# Recognizing a basic surface and an open strand on a SUI1 domain

The target, a SUI1 domain-containing protein, presented a site rich in lysine and glycine. Lysine is flexible and costly to strip of water, while glycine offers no side chain to grip. A binder had to make an interface from charged tips, their hydrocarbon stems and exposed backbone.

Target sequence: MVKKNGLQALGGLVYSTDSGRMCPECSQPLAECRCAEQAVPEGDGVVRVRRETKGRGGKTVTNITGVLLAADELKALGKKLKNRCGCGGSVKDGVIEIQGDKAELLCELLTAEGFKVKRAGG

Starting minibinder, 79 residues: GLSVREASEDELEVTMSKKDFDKFQDAYYTDERVYRLLEENGLTNAFAVEDKNGNIVVDVMKSLTAKEVYRIIYDIITQ

Folding the sequences together gives this model.
Amino acid sequence: MVKKNGLQALGGLVYSTDSGRMCPECSQPLAECRCAEQAVPEGDGVVRVRRETKGRGGKTVTNITGVLLAADELKALGKKLKNRCGCGGSVKDGVIEIQGDKAELLCELLTAEGFKVKRAGG
Amino acid sequence: GLSVREASEDELEVTMSKKDFDKFQDAYYTDERVYRLLEENGLTNAFAVEDKNGNIVVDVMKSLTAKEVYRIIYDIITQ
């Protein structure tokens, strides 16, 4: 059930046989288990903001790493930041990516949110 | 796979696998024709997040119909 969303979107599957299993850590059904989503990454508490080139077209992105937030909080922060920058972005694999060269603005915004921030790589 | 649905009156929600999203991003950041196509259709200012199932969910402003957005993205990721 949990990993079959795409198949359900295609109209093939509507049900699962695993509905009775429970997570031993949080006592939720495995399909509803969010232990990994609620985990806060380990780190030194320093948020690093790095301007990078992505793709072969020479496009600039600004990456934010080291944010010690759970997945849902990280997504909310990423959306707030991209909206303040007025451009697109993503949150994937614990990294907030903002389109463009936004490192200076992002450092200011992250400091205002209460994070200890360093600009990495330039 | 790829799906597109209306998320609200003003937004569409695009869902795809991580593999397909990687193809989409590579095209977006490498192929100027893809970037220009997306820019012309108001699709460059979007936000992509990973859901609990490992899929990528992209919120886009509704400038096109869900069917039109589906076709554009499908053509990009299947090249």

Nothing was measured in a laboratory: all structures and outcomes were computed predictions.

In the starting model, binder helices 1 and 2 lay against the target's K54 to V61 segment and reached its K92, E97 and Q99. Binder strand 3 paired with the target backbone at G89 and V91, beside the target helix bearing K75, K79 and K82. At each step a script changed the template, meaning the best design so far.

## The helices and the edge of the strand pairing

Step 1 changed Y to D at position 35 and F to E at position 47. Predicted affinity fell far below the template's, and the pair was discarded. Binder Y35 had rested on target K59, while F47 had lain between the target's helix and its G89 to V91 stretch. The variant could not be placed reliably. Trading aromatic surface for strongly hydrated carboxylates probably hurt, though neither change was tested alone.

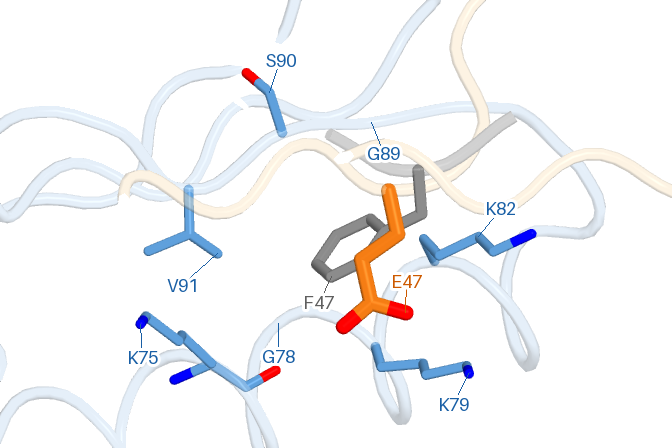
F to E at position 47, laid onto the earlier pose, with the old side chain gray, the new one orange and target K75, G78, K79, K82 and G89 to V91 blue. Here and below, any dashes link polar atoms that lie close in one sampled model; the description keeps to bonds found in a majority of the models.

Carrying A to S at position 46, the binder of step 2 was essentially unchanged in predicted binding, and the template stood. This loop residue bonded to target G89 through its backbone, which either side chain allowed. Some helix 1 contacts disappeared at no apparent cost, including the salt bridge from binder D26 to target R56.

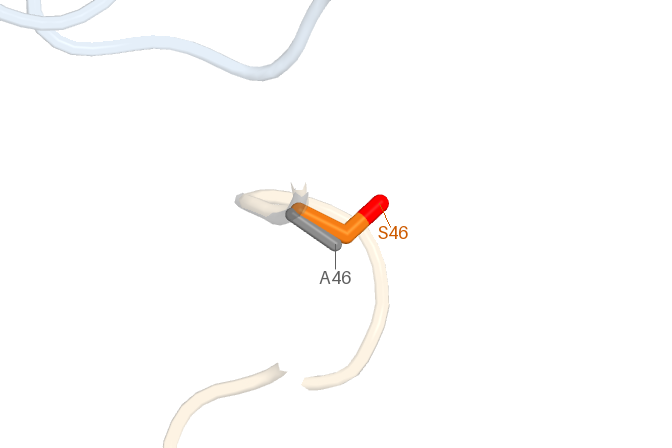
A to S at position 46, with no target residue near enough to draw.

Step 3, K to R at position 23, read as a gain for predicted binding and became the template. Neither side chain at this helix 1 position touched the target steadily, and binder D59 lost its salt bridge to target K79. The contacts did not explain the gain.

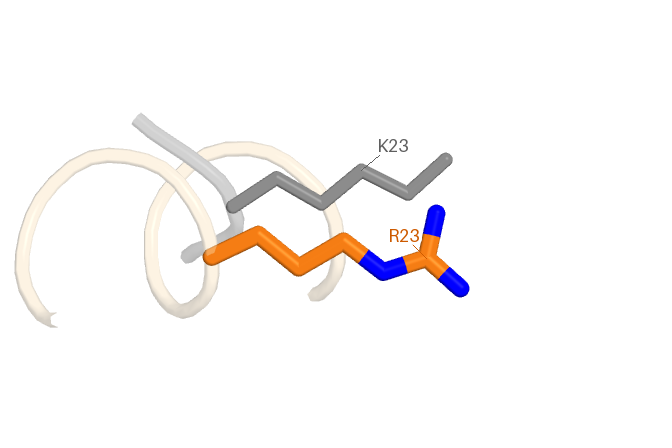
K to R at position 23, with no target residue within drawing range.

According to the prediction, Y to W at position 35 made the binder worse at holding the target, and step 4 was dropped. The larger ring lay against target K59, which this template's tyrosine only grazed, but binder D26 and T30 lost their polar links to target R56. Accommodating the indole may have shifted the neighbouring helix.

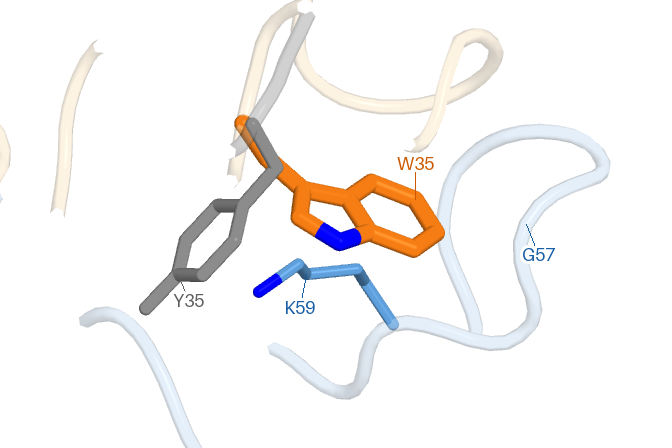
Y to W at position 35, beside target G57 and K59.

## Helix 1 and its surroundings

In step 5, Q to E at position 25 left a stronger predicted binder, which became the template. The glutamine had hydrogen-bonded to target K54 and E97. Glutamate, similar in reach but charged, formed salt bridges with target K54 and K92. Their attraction apparently outweighed repulsion from target E97 nearby.

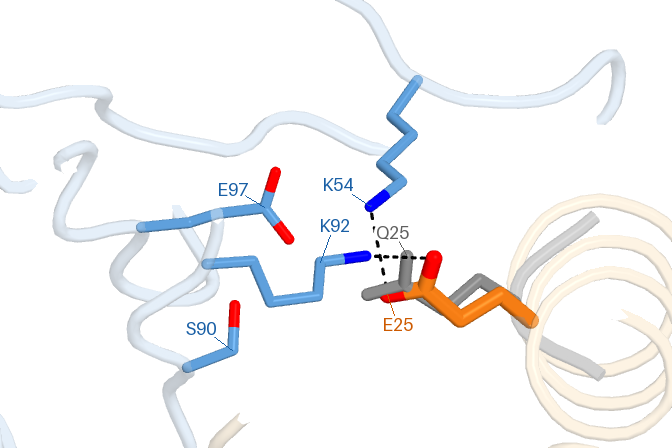
Q to E at position 25, among target K54, S90, K92 and E97.

The outcome of step 6, E to T at position 25 with T to I at position 44, was a large predicted loss of binding, and neither was kept. No dependable pose emerged. Short, neutral threonine could hardly replace the salt bridges of binder E25. However, binder T44 had bonded to target Q99 through its backbone, and isoleucine might also have disturbed that loop.

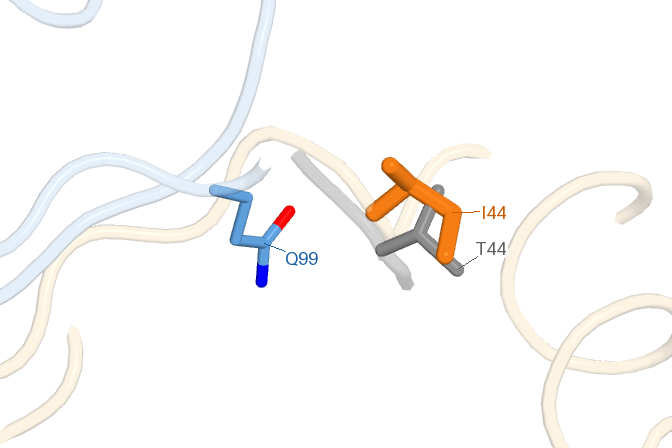
T to I at position 44, near target Q99.

Step 7 changed T to G at position 30. Predicted affinity diminished, so the template remained. Threonine had nestled against target R56 and hydrogen-bonded to its backbone, whereas glycine merely brushed R56 and G57. Binder D26 also let go of R56. Lost side-chain contact and glycine's poor support for helices were both plausible causes.

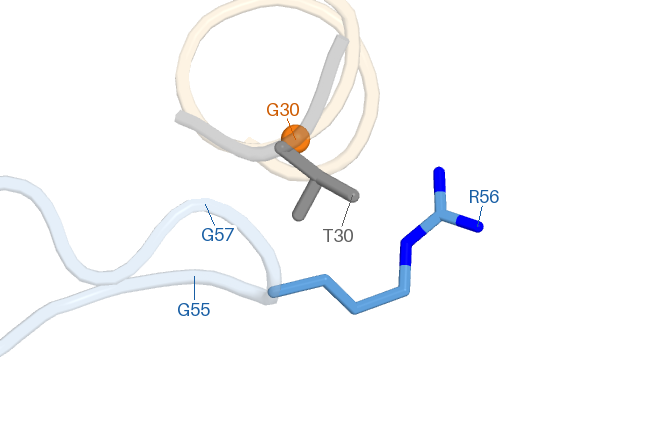
T to G at position 30, facing target G55, R56 and G57.

## Around the helical face and the binder's strands

Carrying Y to Q at position 35 and V to D at position 49, the binder of step 8 was severely impaired in predicted binding and was set aside. Binder D49 gained a salt bridge to target K75, but Q35 scarcely reached target K59, and helix 1 lost hydrogen bonds to target R56, G57 and Q99. The missing ring, aspartate's poor fit to strands, or both could have been responsible.

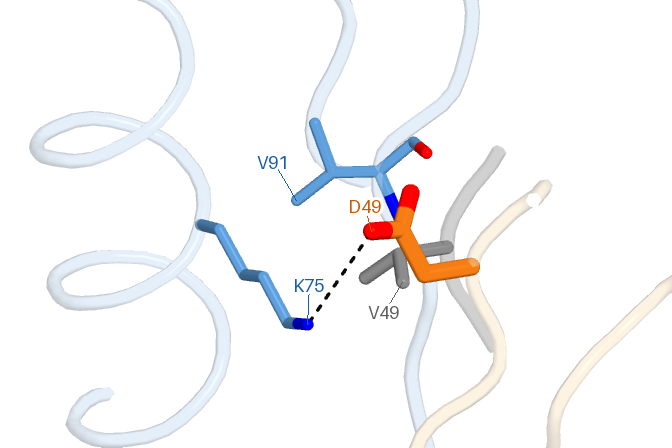
V to D at position 49, with target K75 and V91.

Step 9, T to D at position 30, amounted to a loss for predicted binding and was not adopted. Aspartate kept the same kinds of contact with target R56. Elsewhere, binder D26 parted from R56 and binder T44 from target Q99, suggesting an indirect cost that the local contacts did not reveal.

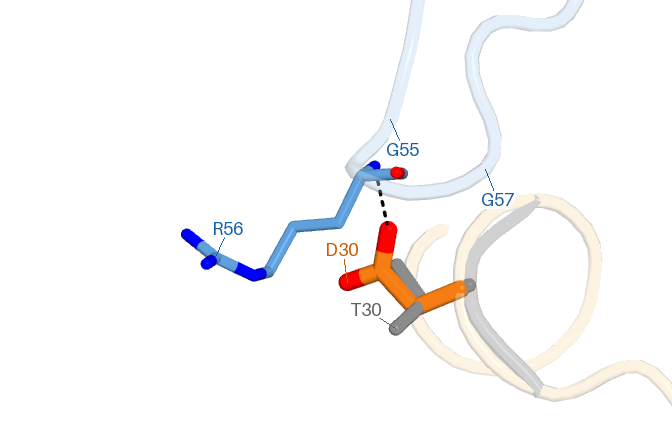
T to D at position 30, with the old binder laid onto the new pose beside target G55, R56 and G57.

According to the prediction, S to L at position 3 made the binder no better or worse at holding the target, so step 10 left the template alone. Neither residue on strand 1 made lasting contact, and the added hydrocarbon presumably had no target surface to cover.

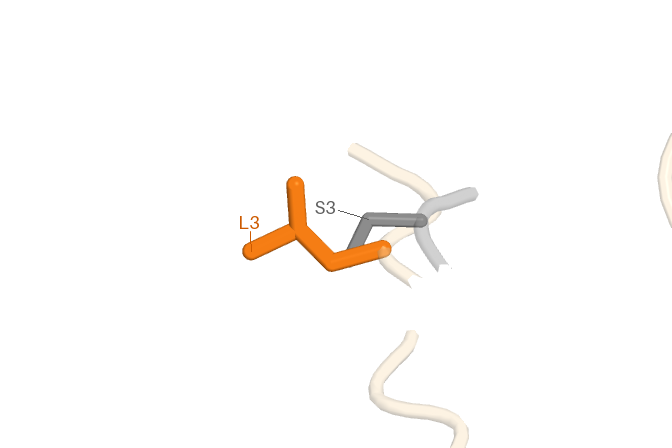
S to L at position 3, with no target residue close enough to show.

In step 11, A to V at position 48 and E to S at position 50 left a far weaker predicted binder, which was discarded. Binder V48 preserved the backbone pairing with target G89 and V91 and pressed on S90. Binder S50 lacked the glutamate's backbone bond to target K75, and the rings of helix 1 lost packing against target V61, K92 and Q99. A branched residue may have wedged the surfaces apart, but its effect was not isolated.

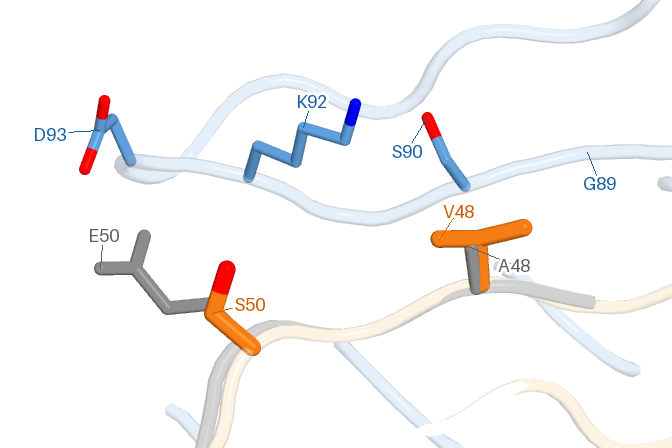
A to V at position 48 and E to S at position 50, along target G89, S90, K92 and D93.

The outcome of step 12, E to V at position 25 with Y to F at position 29, was a large loss of predicted binding, and the template stood. The variant had no trustworthy placement. Valine removed the charge that had engaged target K54 and K92, while phenylalanine removed the hydroxyl from a ring lying on target K54, K59 and V61. The resemblance to step 6 cast suspicion on position 25 without clearing position 29.

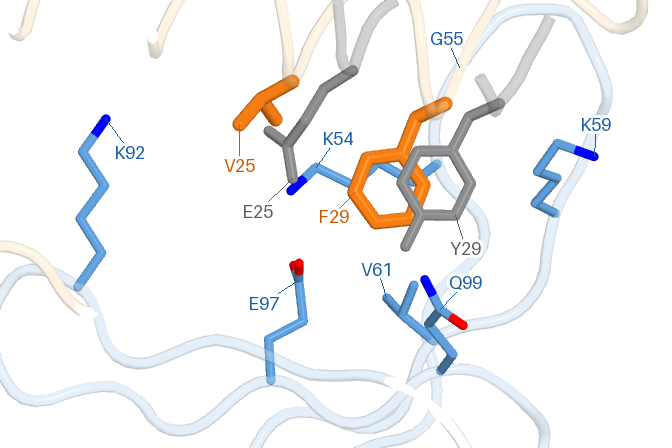
E to V at position 25 and Y to F at position 29, with target residues including K54, K59, V61, K92 and E97.

Step 13 combined A to S at position 46 with V to S at position 49. Predicted affinity improved, and both entered the template. Their respective contacts with target G89 and K75 persisted, while binder F47 gained packing on K75 and binder D59 regained target K79. Because S46 alone had been neutral on an earlier template, S49 or the combination probably helped the strand settle.

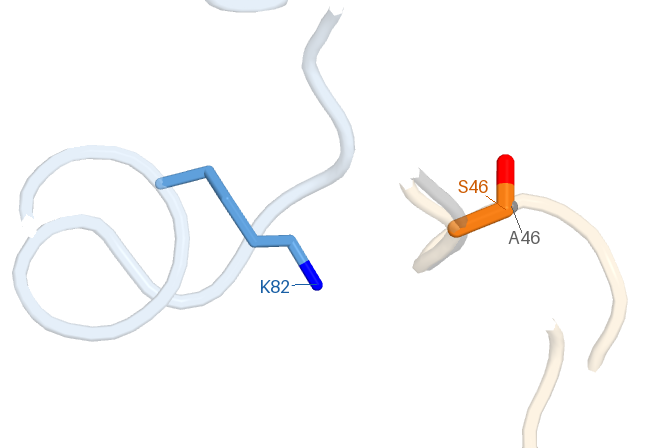
A to S at position 46, near target K82.

## The rim of the interface

Carrying F to Y at position 24, T to D at position 30 and D to E at position 59, the binder of step 14 was improved in predicted binding and became the template. Binder Y24 made no steady contact, D30 held target R56, and E59 maintained the bridge to target K79. The links from binder D26 to target R56 and binder E50 to target K75 vanished. D30 alone had been unfavourable in step 9, so its companions or the newer template presumably made the difference, although the contacts did not show how.

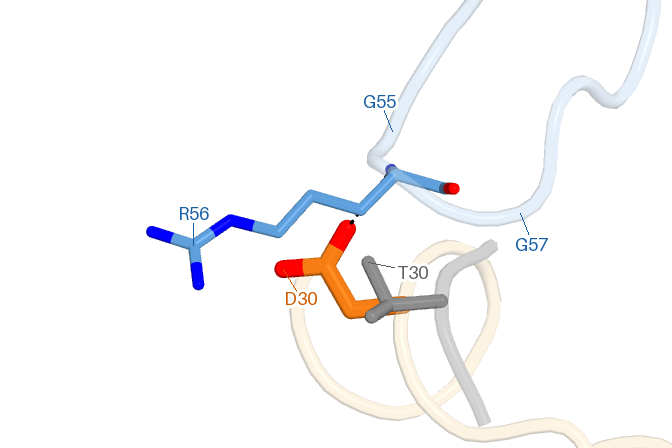
T to D at position 30, against target G55, R56 and G57.

Step 15, E to W at position 32, was a non-event for predicted binding and was not carried forward. Tryptophan gave up the salt bridge to target K59 and found no steady replacement. That ion pair seemed dispensable, as pairs exposed to water often are.

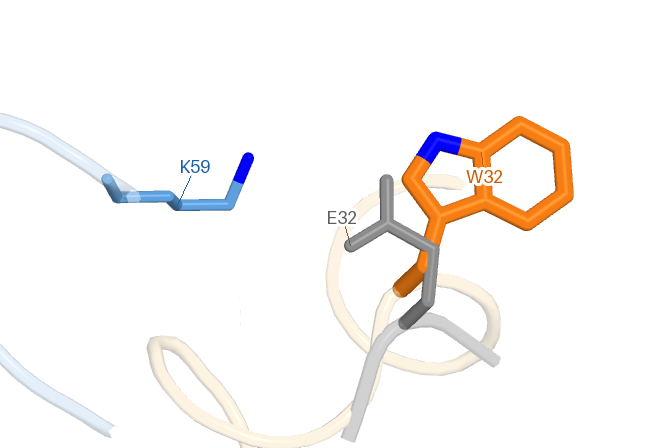
E to W at position 32, near target K59.

Step 16 changed D to G at position 30, Y to R at position 35 and N to R at position 45. According to the prediction, the binder became far worse at holding the target, and the set was dropped. Binder G30 lost target R56, and R35 brought positive charge next to target K59. Binder R45 found new contacts at target G86, but binder Y28 lost its hydrogen bond to target Q99. Repulsion and lost packing could both have contributed.

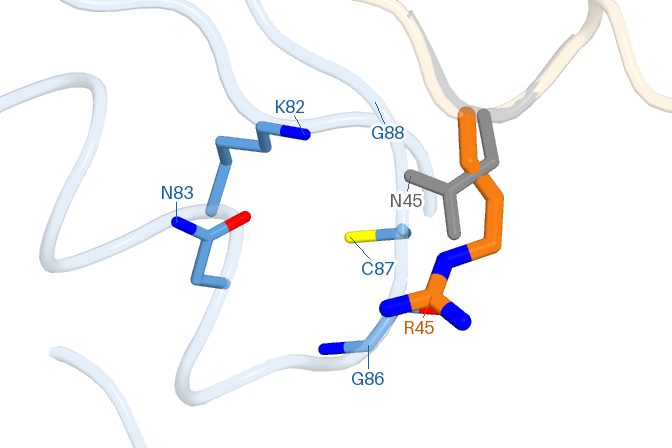
N to R at position 45, with target K82, N83, G86, C87 and G88.

In step 17, E to Q at position 50 left an equally good predicted binder, and the template kept glutamate. The amide replaced a like-charge approach to target D93 with a hydrogen bond to its backbone. The lack of benefit suggested that the repulsion had been mild.

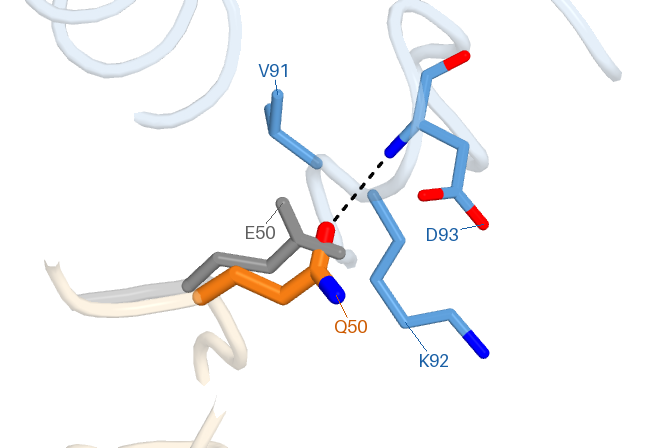
E to Q at position 50, beside target V91, K92 and D93.

The outcome of step 18, Y to T at position 28, was a predicted loss of binding, so tyrosine stayed. It had both leaned on target Q99 and hydrogen-bonded to it, whereas threonine only skimmed target K59. A hydroxyl apparently was not enough without the ring's reach and surface.

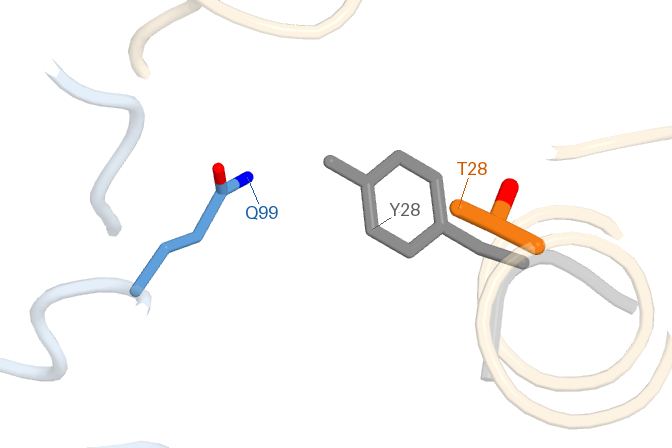
Y to T at position 28, with target Q99.

## The interface as a whole

The best design was the template from step 14, predicted to bind far better than the start. It carried R23, Y24, E25, D30, S46, S49 and E59.

Final sequence: GLSVREASEDELEVTMSKKDFDRYEDAYYDDERVYRLLEENGLTNSFASEDKNGNIVVEVMKSLTAKEVYRIIYDIITQ

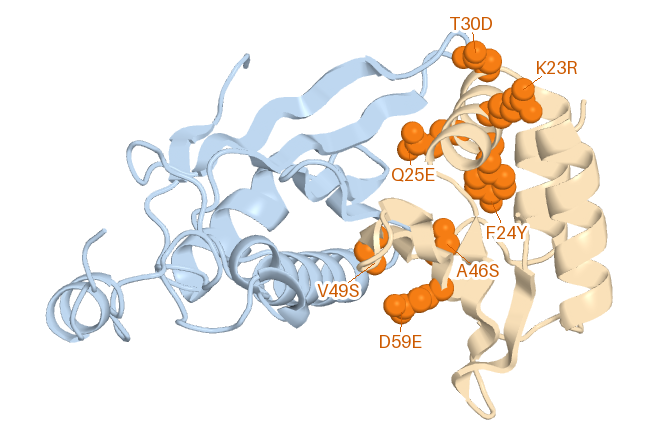
The final complex, with the target pale blue, the binder pale orange and side chains that differ from the start as orange spheres.

The predictions favoured a binder that paired its backbone at positions 46 and 48 with target G89 and V91, keeping alanine at 48 and accepting serine at 46 and 49. They favoured aromatic surface around that pairing: binder F47 between the target's helix and strand, Y28 on target Q99, and Y29 and Y35 along target lysines. Only Y28 and Y35 among these rings were tested singly. The clearest charge preference was glutamate at binder position 25, between target K54 and K92, whereas the charges at binder positions 32 and 50 were dispensable.

The predictions disfavoured glycine at binder position 30, where threonine served and aspartate appeared in a gain only alongside other changes. They also disfavoured shortening binder Y28 to threonine, and every variant that replaced E25, Y29, Y35, F47 or A48. On this basic surface, they favoured a well-placed carboxylate with the aromatic packing intact over simply adding negative charge.